User: The target is a transglutaminase-like superfamily protein from Eubacteriales: MQDIYKIAAAFRSAIEEAIRNGEIRKMASFPMGCCGMASDLLQRYLFEQDVFTWYMSGRYGYGVNGESHAWLETMDGTVVDITGDQYKYKKLRFTEPVYVGLRTNGFHDKFELDEPKAYSREDDPFGGNHEFDLRYEVVMRYMKKCM

The starting binder is a nanobody: QVQLQESGGGLVQAGGSLRLSCAASERLSSRYSMGWFRQGPGKEREFAAAILWGSDFAYYADSVKGRFTISRDNDKNTVYLQMNSLKPDDTAVYYCAAGRPRGGTLERQLRNADYWGQGTQVTVSS

The two are predicted to dock like this:
């Protein structure tokens, strides 16, 4: 298996390129508000590369000031997060555009975690959603250019 | 063939503690998640707790969260369930399960687990 950091960085670049070219309108504010969708897309990609991951999500804080975030974790517990820098200017500050490392880093370990989920076509949160499949196809075109 | 054997059940007063063990007869692949289900009198089997191997991440049903702690000892092929502040509603047969990674939630994966123990009775008296 290749370096997971390089894969995650290439995947984020592919998303950004697709957005710059106007091909993924729902993610135009990337990375803001995109942690779930970006994690779902990357999870599918890694699954197709025979890399098993858990989709992790959770909340920090309560009420209108509460924060939610999502990322992936490999089988050995390594965090893979390509949207953490959406917190660059928030109180729970994180500046890495692409993070691969331990959960015990003062950011990811602050979230109260939901039940982990694994990818499959049958158990995909979008249930074979055409919108998700179309976005994945777009991102994959840009992945081929980078590879 | 892998066998899962639970132990540590018994009778305990409300507020008490028990520690359950689930030993595997052979080394399971590090790909298996393990967990506990329980079945109270006249009820369906329900999820209690699970642990992801490869990390120490644990996930709990709401009804036991904060009172139960799941852990593992990879050298002994054993998973533990420390049960504190026990209530009469915790009375059940507790089953250990081990399942391979599959799509979906952790609970769903373990509900369709490849291996199940025979169960150990926990009875919590008033």
């Amino acid at each position: 298996m290749q370096d997971i950091y390089k894969i995650a960085a290439a995947f984020r670049s592919a998303i950004e390129e697709a957005i710059r070219n106007g091909e993924i309108r729902k993610m135009a504010s990337f990375p803001m508000g995109c942690c779930g969708m970006a994690s779902d897309l990357l999870q599918r990609y890694l699954f197709e590369q025979d890399v098993f991951t858990w989709y992790m999500s959770g909340r920090y804080g309560y009420g209108v000031n509460g924060e939610s975030h999502a990322w992936l974790e490999t089988m050995d517990g390594t965090v893979v997060d390509i949207t953490g820098d959406q917190y660059k200017y928030k109180k729970l500050r994180f500046t890495e555009p692409v993070y691969v490392g331990l959960r015990t880093n003062g950011f990811h370990d602050k979230f109260e975690l939901d039940e982990p989920k694994a990818y499959s076509r049958e158990d995909d949160p979008f249930g074979g959603n055409h919108e998700f499949d179309l976005r994945y196809e777009v991102v994959m075109r840009y992945m081929k250019k980078c590879m | 063939q892998v066998q899962l054997q639970e132990s540590g059940g018994g009778l305990v007063q409300a507020g008490g503690s028990l520690r359950l063990s689930c030993a595997a007869s052979e080394r399971l692949s590090s790909r298996y998640s393990m967990g506990w289900f329980r079945q109270g009198p006249g009820k369906e089997r329900e999820f209690a707790a699970a642990i992801l191997w490869g990390s120490d991440f644990a996930y709990y049903a709401d009804s036991v969260k904060g009172r139960f702690t799941i852990s593992r000892d990879n050298d002994k092929n054993t998973v533990y369930l420390q049960m504190n502040s026990l209530k009469p509603d915790d009375t059940a047969v507790y089953y250990c399960a081990a399942g391979r990674p599959r799509g979906g939630t952790l609970e769903r994966q373990l509900r369709n687990a490849d291996y199940w123990g025979q169960g150990t009775q926990v009875t919590v008296s008033s």

Where do they meet?

Expert: The complexes are computed models, so every structure and binding outcome is a prediction rather than a measurement. Residues are numbered sequentially along each chain, without an antibody numbering scheme.

The site combines a hydrophobic patch (target Phe52, Trp54, Met56 and Met75) with a largely acidic loop running from Leu113 to Asp123. The binder's CDR1 meets the patch, while CDR2 and CDR3 reach both regions.

User: Classify the effect of binder mutation Leu52Phe on affinity: enhancing, neutral or detrimental?

Expert: Strongly detrimental, as predicted. This CDR2 leucine rests against target Trp54, and with phenylalanine no reliable binding pose emerges. The larger, rigid ring may not fit there.

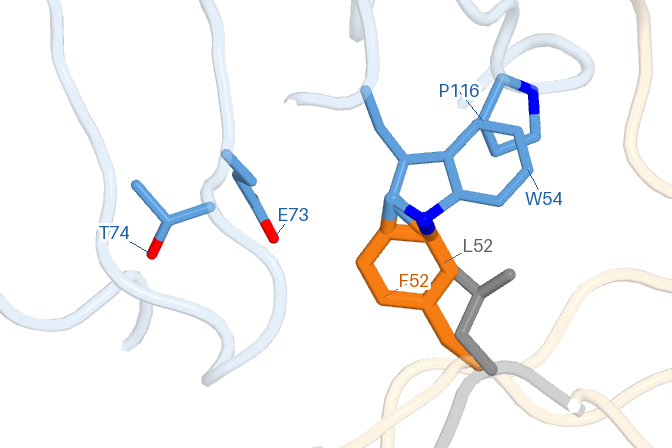
Leu52Phe, with the old side chain gray, the new one orange, and target Trp54, Glu73, Thr74 and Pro116 blue. Here and below, any dashes link polar atoms that lie close in one sampled model; the description keeps to bonds found in a majority of the models.

User: Does the Ser33Asp design bind less well than its parent, the best design so far?

Expert: No, it is predicted to bind about as well. Ser33 in CDR1 only grazes target Trp54. With aspartate the binder sits differently, and the new side chain finds no steady partner. The parent keeps serine.

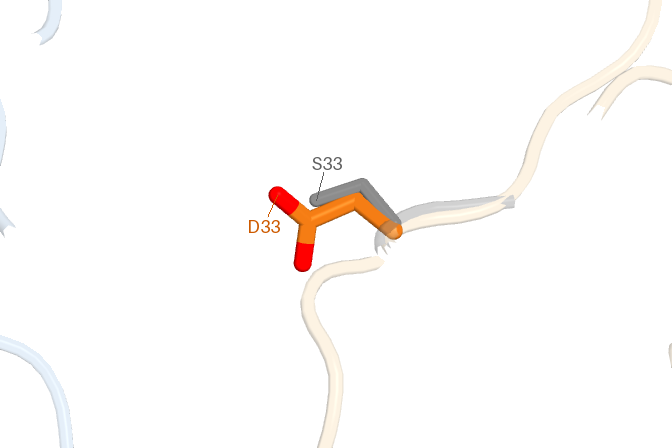
Ser33Asp, with the old binder overlaid on the new pose and no target residue close enough to draw.

User: Which direction does binding move with Tyr59Thr?

Expert: Sharply downward in the prediction. Tyr59 in CDR2 lies along target Asp114, Glu115 and Pro116. Threonine leaves the binder's placement uncertain, perhaps because it is too short to cover that stretch.

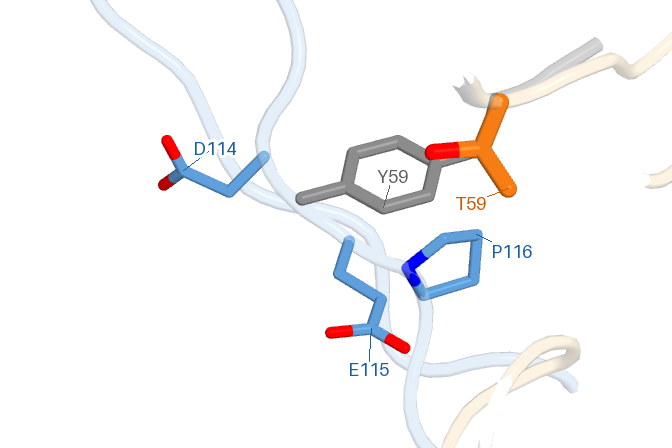
Tyr59Thr overlaid on the parent's pose, beside target Asp114, Glu115 and Pro116.

User: Tell me whether Thr105Ser gains or loses affinity.

Expert: Neither; predicted affinity is about unchanged. At this CDR3 position, both residues touch target Glu115 and hydrogen-bond to it, suggesting that threonine's methyl group adds little. The parent stays.

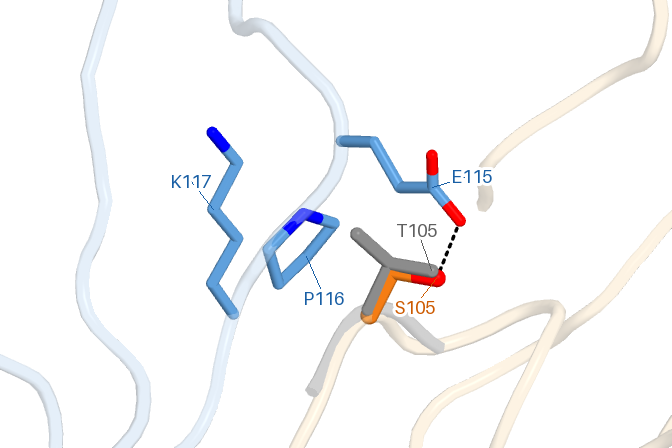
Thr105Ser beside target Glu115, Pro116 and Lys117.

User: How would you classify Leu52Ser?

Expert: As very detrimental to modelled binding. Leucine's contact with target Trp54 gives way to an ill-defined complex. Since both small, polar serine and bulky phenylalanine fare badly, the position seems to need a medium-sized hydrophobic side chain.

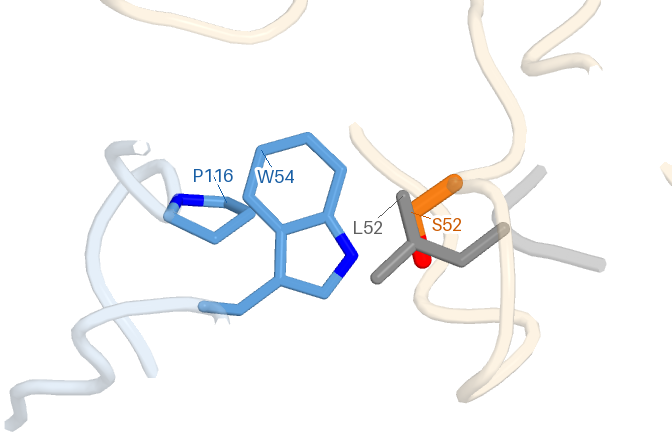
Leu52Ser near target Trp54 and Pro116.

User: Does Leu106Gly bind less well than the parent?

Expert: Yes, far less well, by prediction. Leu106 in CDR3 leans on target Trp54, while its backbone hydrogen-bonds to Glu115 and to the backbone of Pro116. The glycine design has no dependable pose. Losing the side chain probably sacrifices packing and loosens the backbone.

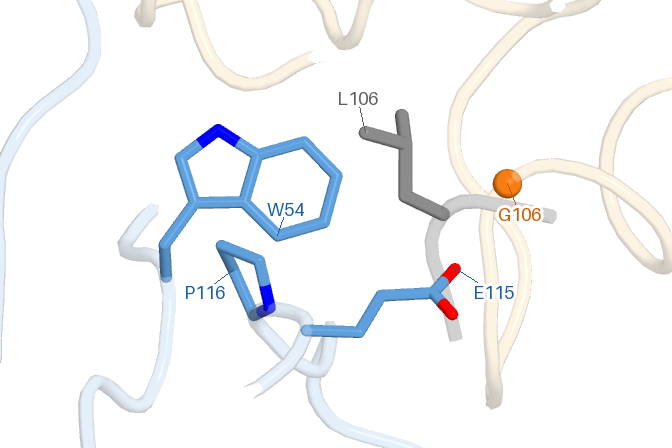
Leu106Gly near target Trp54, Glu115 and Pro116.

User: Which way does binding go with Thr105Tyr?

Expert: Upward in the model, making this the new parent. Tyrosine gives up the hydrogen bond to target Glu115 but lies against both Glu115 and Lys117. Binder Leu52 also gains contact with target Pro116. The broader packing appears to outweigh the lost bond.

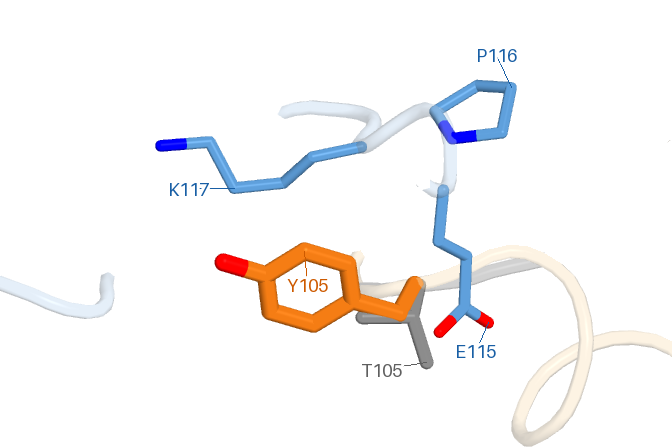
Thr105Tyr beside target Glu115, Pro116 and Lys117.

User: Does Arg102Asp gain or lose affinity?

Expert: It loses predicted affinity, so arginine stays. Arg102 in CDR3 only brushes target Phe52 and Ala118. In a different pose, aspartate contacts target Gly33, Cys34 and Gly36, with hydrogen bonds to the backbone of Cys34, Gly36 and Met37. New bonds need not help when the binder moves to make them.

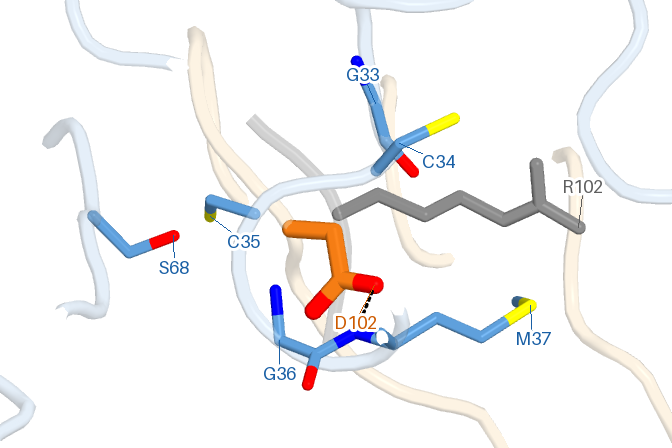
Arg102Asp, with the old binder overlaid on the new pose, near target Gly33 through Met37 and Ser68.

User: Is Leu106Glu enhancing, neutral or detrimental?

Expert: Highly detrimental to computed affinity. In this parent, Leu106 nestles against target Trp54 and Pro116, whereas glutamate yields no convincing complex. A carboxylate likely suits neither that nonpolar surface nor the nearby target Glu115.

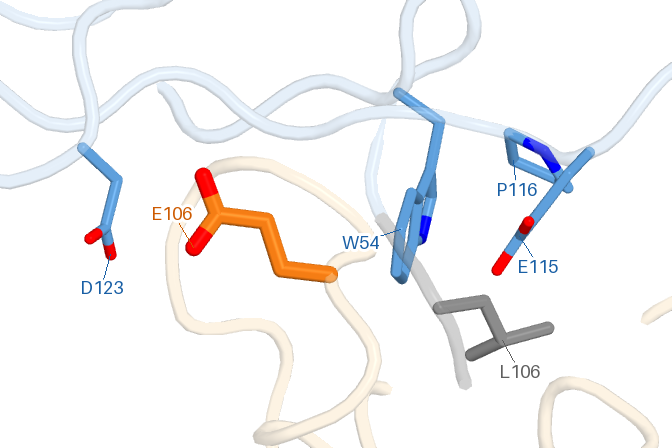
Leu106Glu overlaid on the parent's pose, near target Trp54, Glu115, Pro116 and Asp123.

User: Does Pro101Val weaken binding relative to the parent?

Expert: No, it is predicted to bind better and is carried forward. This CDR3 residue trades contact with target Phe52 for Trp54 and Met75, while binder Leu52 loses touch with target Pro116. Branched valine may fit the hydrophobic patch better than proline's ring.

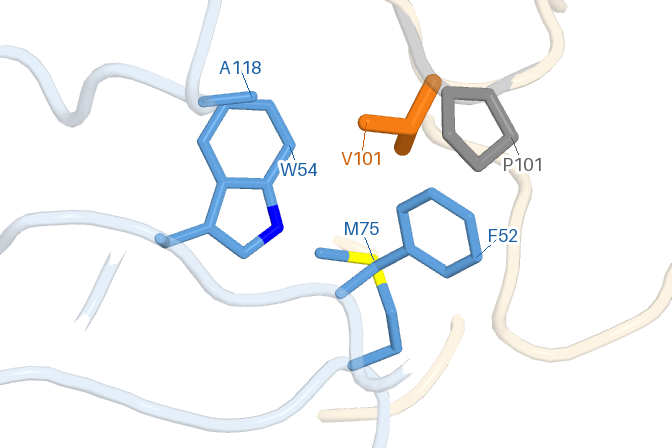
Pro101Val among target Phe52, Trp54, Met75 and Ala118.

User: Where does Tyr105Leu take binding?

Expert: Steeply downward, the model predicts. Leucine still touches target Glu115 and Lys117, but binder Arg31 and Val101 lose target Met75, and binder Phe57 loses target Pro116. Tyrosine may help seat the wider interface, though the local contacts don't explain how.

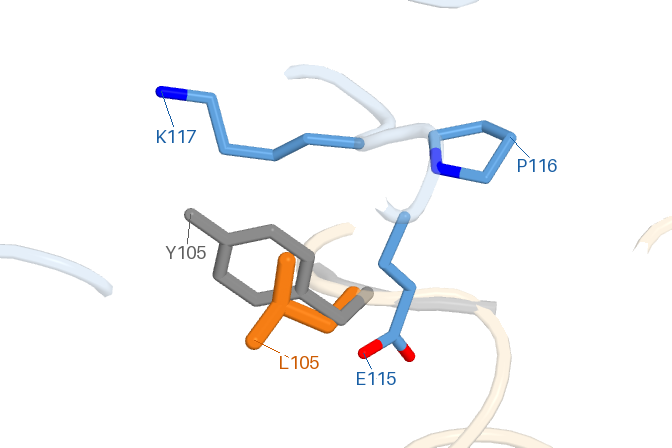
Tyr105Leu beside target Glu115, Pro116 and Lys117.

User: Tell me whether Arg31Phe gains or loses affinity.

Expert: It gains predicted affinity and becomes the parent. Both side chains reach from CDR1 to target Phe52 and Met75. With the partners unchanged, the likely benefit is chemical: an aromatic ring suits these nonpolar neighbours better than a charged group.

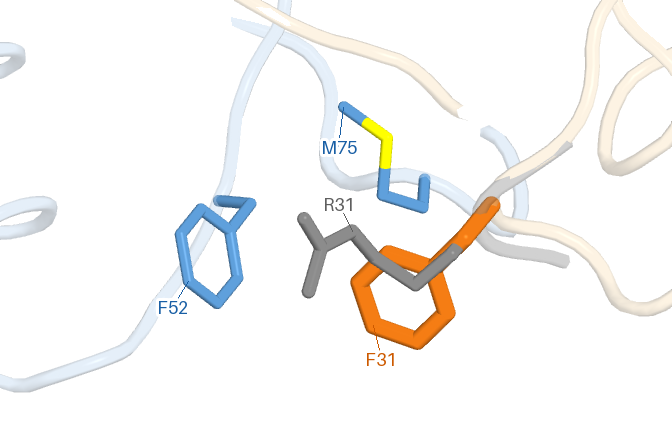
Arg31Phe beside target Phe52 and Met75.

User: Classify the effect of Arg108Tyr.

Expert: It is expected to be severely detrimental. Arg108 in CDR3 forms a salt bridge with target Asp123, and the tyrosine design cannot be placed reliably. The positive charge probably matters here, and a neutral ring cannot supply it.

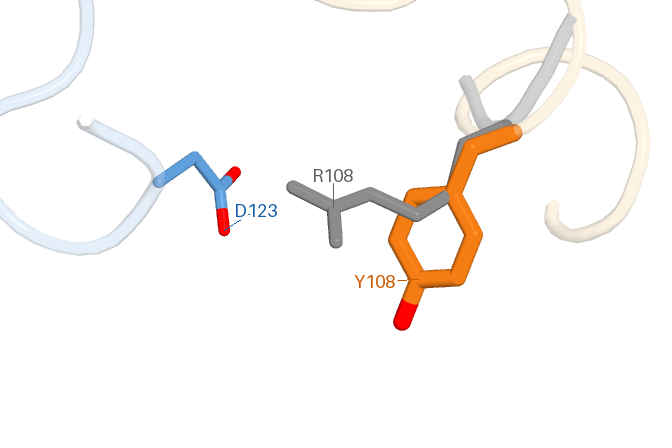
Arg108Tyr overlaid on the parent's pose, near target Asp123.

User: Does Ser55Glu bind less well than the parent?

Expert: Yes, much less well in the prediction. Ser55 in CDR2 skims target Met75, Asp76, Gly77 and Arg103. Glutamate leaves the pose unresolved, possibly through crowding or repulsion from Asp76.

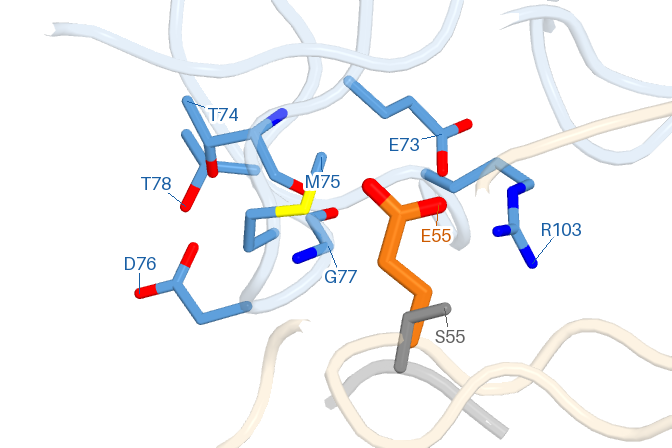
Ser55Glu overlaid on the parent's pose, near target Glu73 through Thr78 and Arg103.

User: Which direction does binding move with Arg102Leu?

Expert: Far downward, as computed. Arg102 makes only glancing contact with target Ala118, yet leucine gives no trustworthy pose. The contacts don't explain this. Leucine and aspartate both remove a positive charge, so longer-range attraction to the acidic site is one possibility.

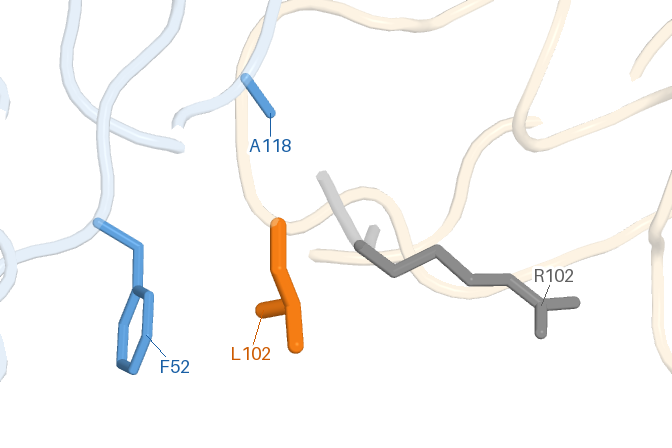
Arg102Leu overlaid on the parent's pose, near target Phe52 and Ala118.

User: Is affinity gained or lost with Leu106Asn?

Expert: A large loss is predicted. Leucine's packing against target Trp54 and Pro116 gives way to an uncertain complex. Asparagine is similar in size but polar, so together with glycine and glutamate it points to a need for nonpolar bulk.

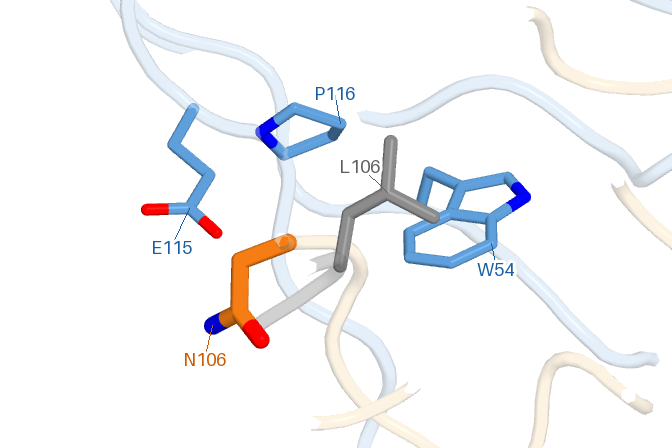
Leu106Asn overlaid on the parent's pose, near target Trp54, Glu115 and Pro116.

User: Which design is best overall?

Expert: Arg31Phe + Pro101Val + Thr105Tyr, which has a confidently modelled interface and is predicted to bind far better than the start. Its sequence is: QVQLQESGGGLVQAGGSLRLSCAASERLSSFYSMGWFRQGPGKEREFAAAILWGSDFAYYADSVKGRFTISRDNDKNTVYLQMNSLKPDDTAVYYCAAGRVRGGYLERQLRNADYWGQGTQVTVSS

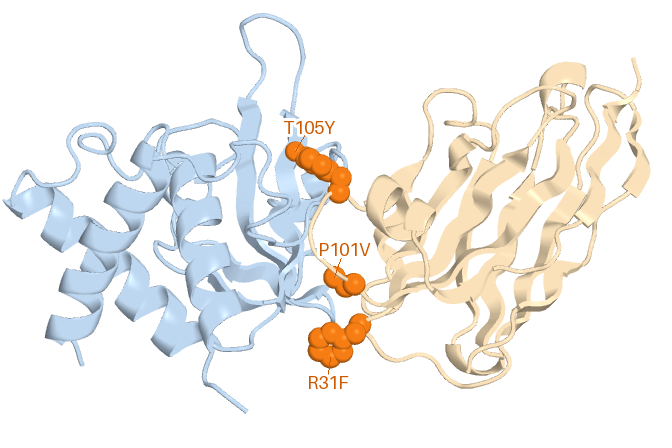
The final complex, with the target pale blue, the binder pale orange and the mutated side chains as orange spheres.

User: What does this target want from a binder?

Expert: The predictions favor well-fitted nonpolar side chains over the hydrophobic patch. Binder Phe31 covers target Phe52 and Met75, binder Val101 spans target Trp54 and Met75, and binder Leu52 and Leu106 also meet Trp54.

Along the target's loop, they favor aromatic rings at binder positions 59 and 105, and arginine at 108 to pair with target Asp123. Backbone hydrogen bonds from binder Gly104, Leu106 and Glu107 also tie CDR3 to that loop. Binder Phe57 and Gln109 add packing, though no mutation tests them.

The predictions disfavor shrinking Tyr59, replacing Tyr105 with leucine, putting serine or phenylalanine at binder position 52, and making position 106 tiny or polar. They also argue against glutamate at binder position 55 and against removing Arg108 or Arg102, even though Arg102 makes so little direct contact.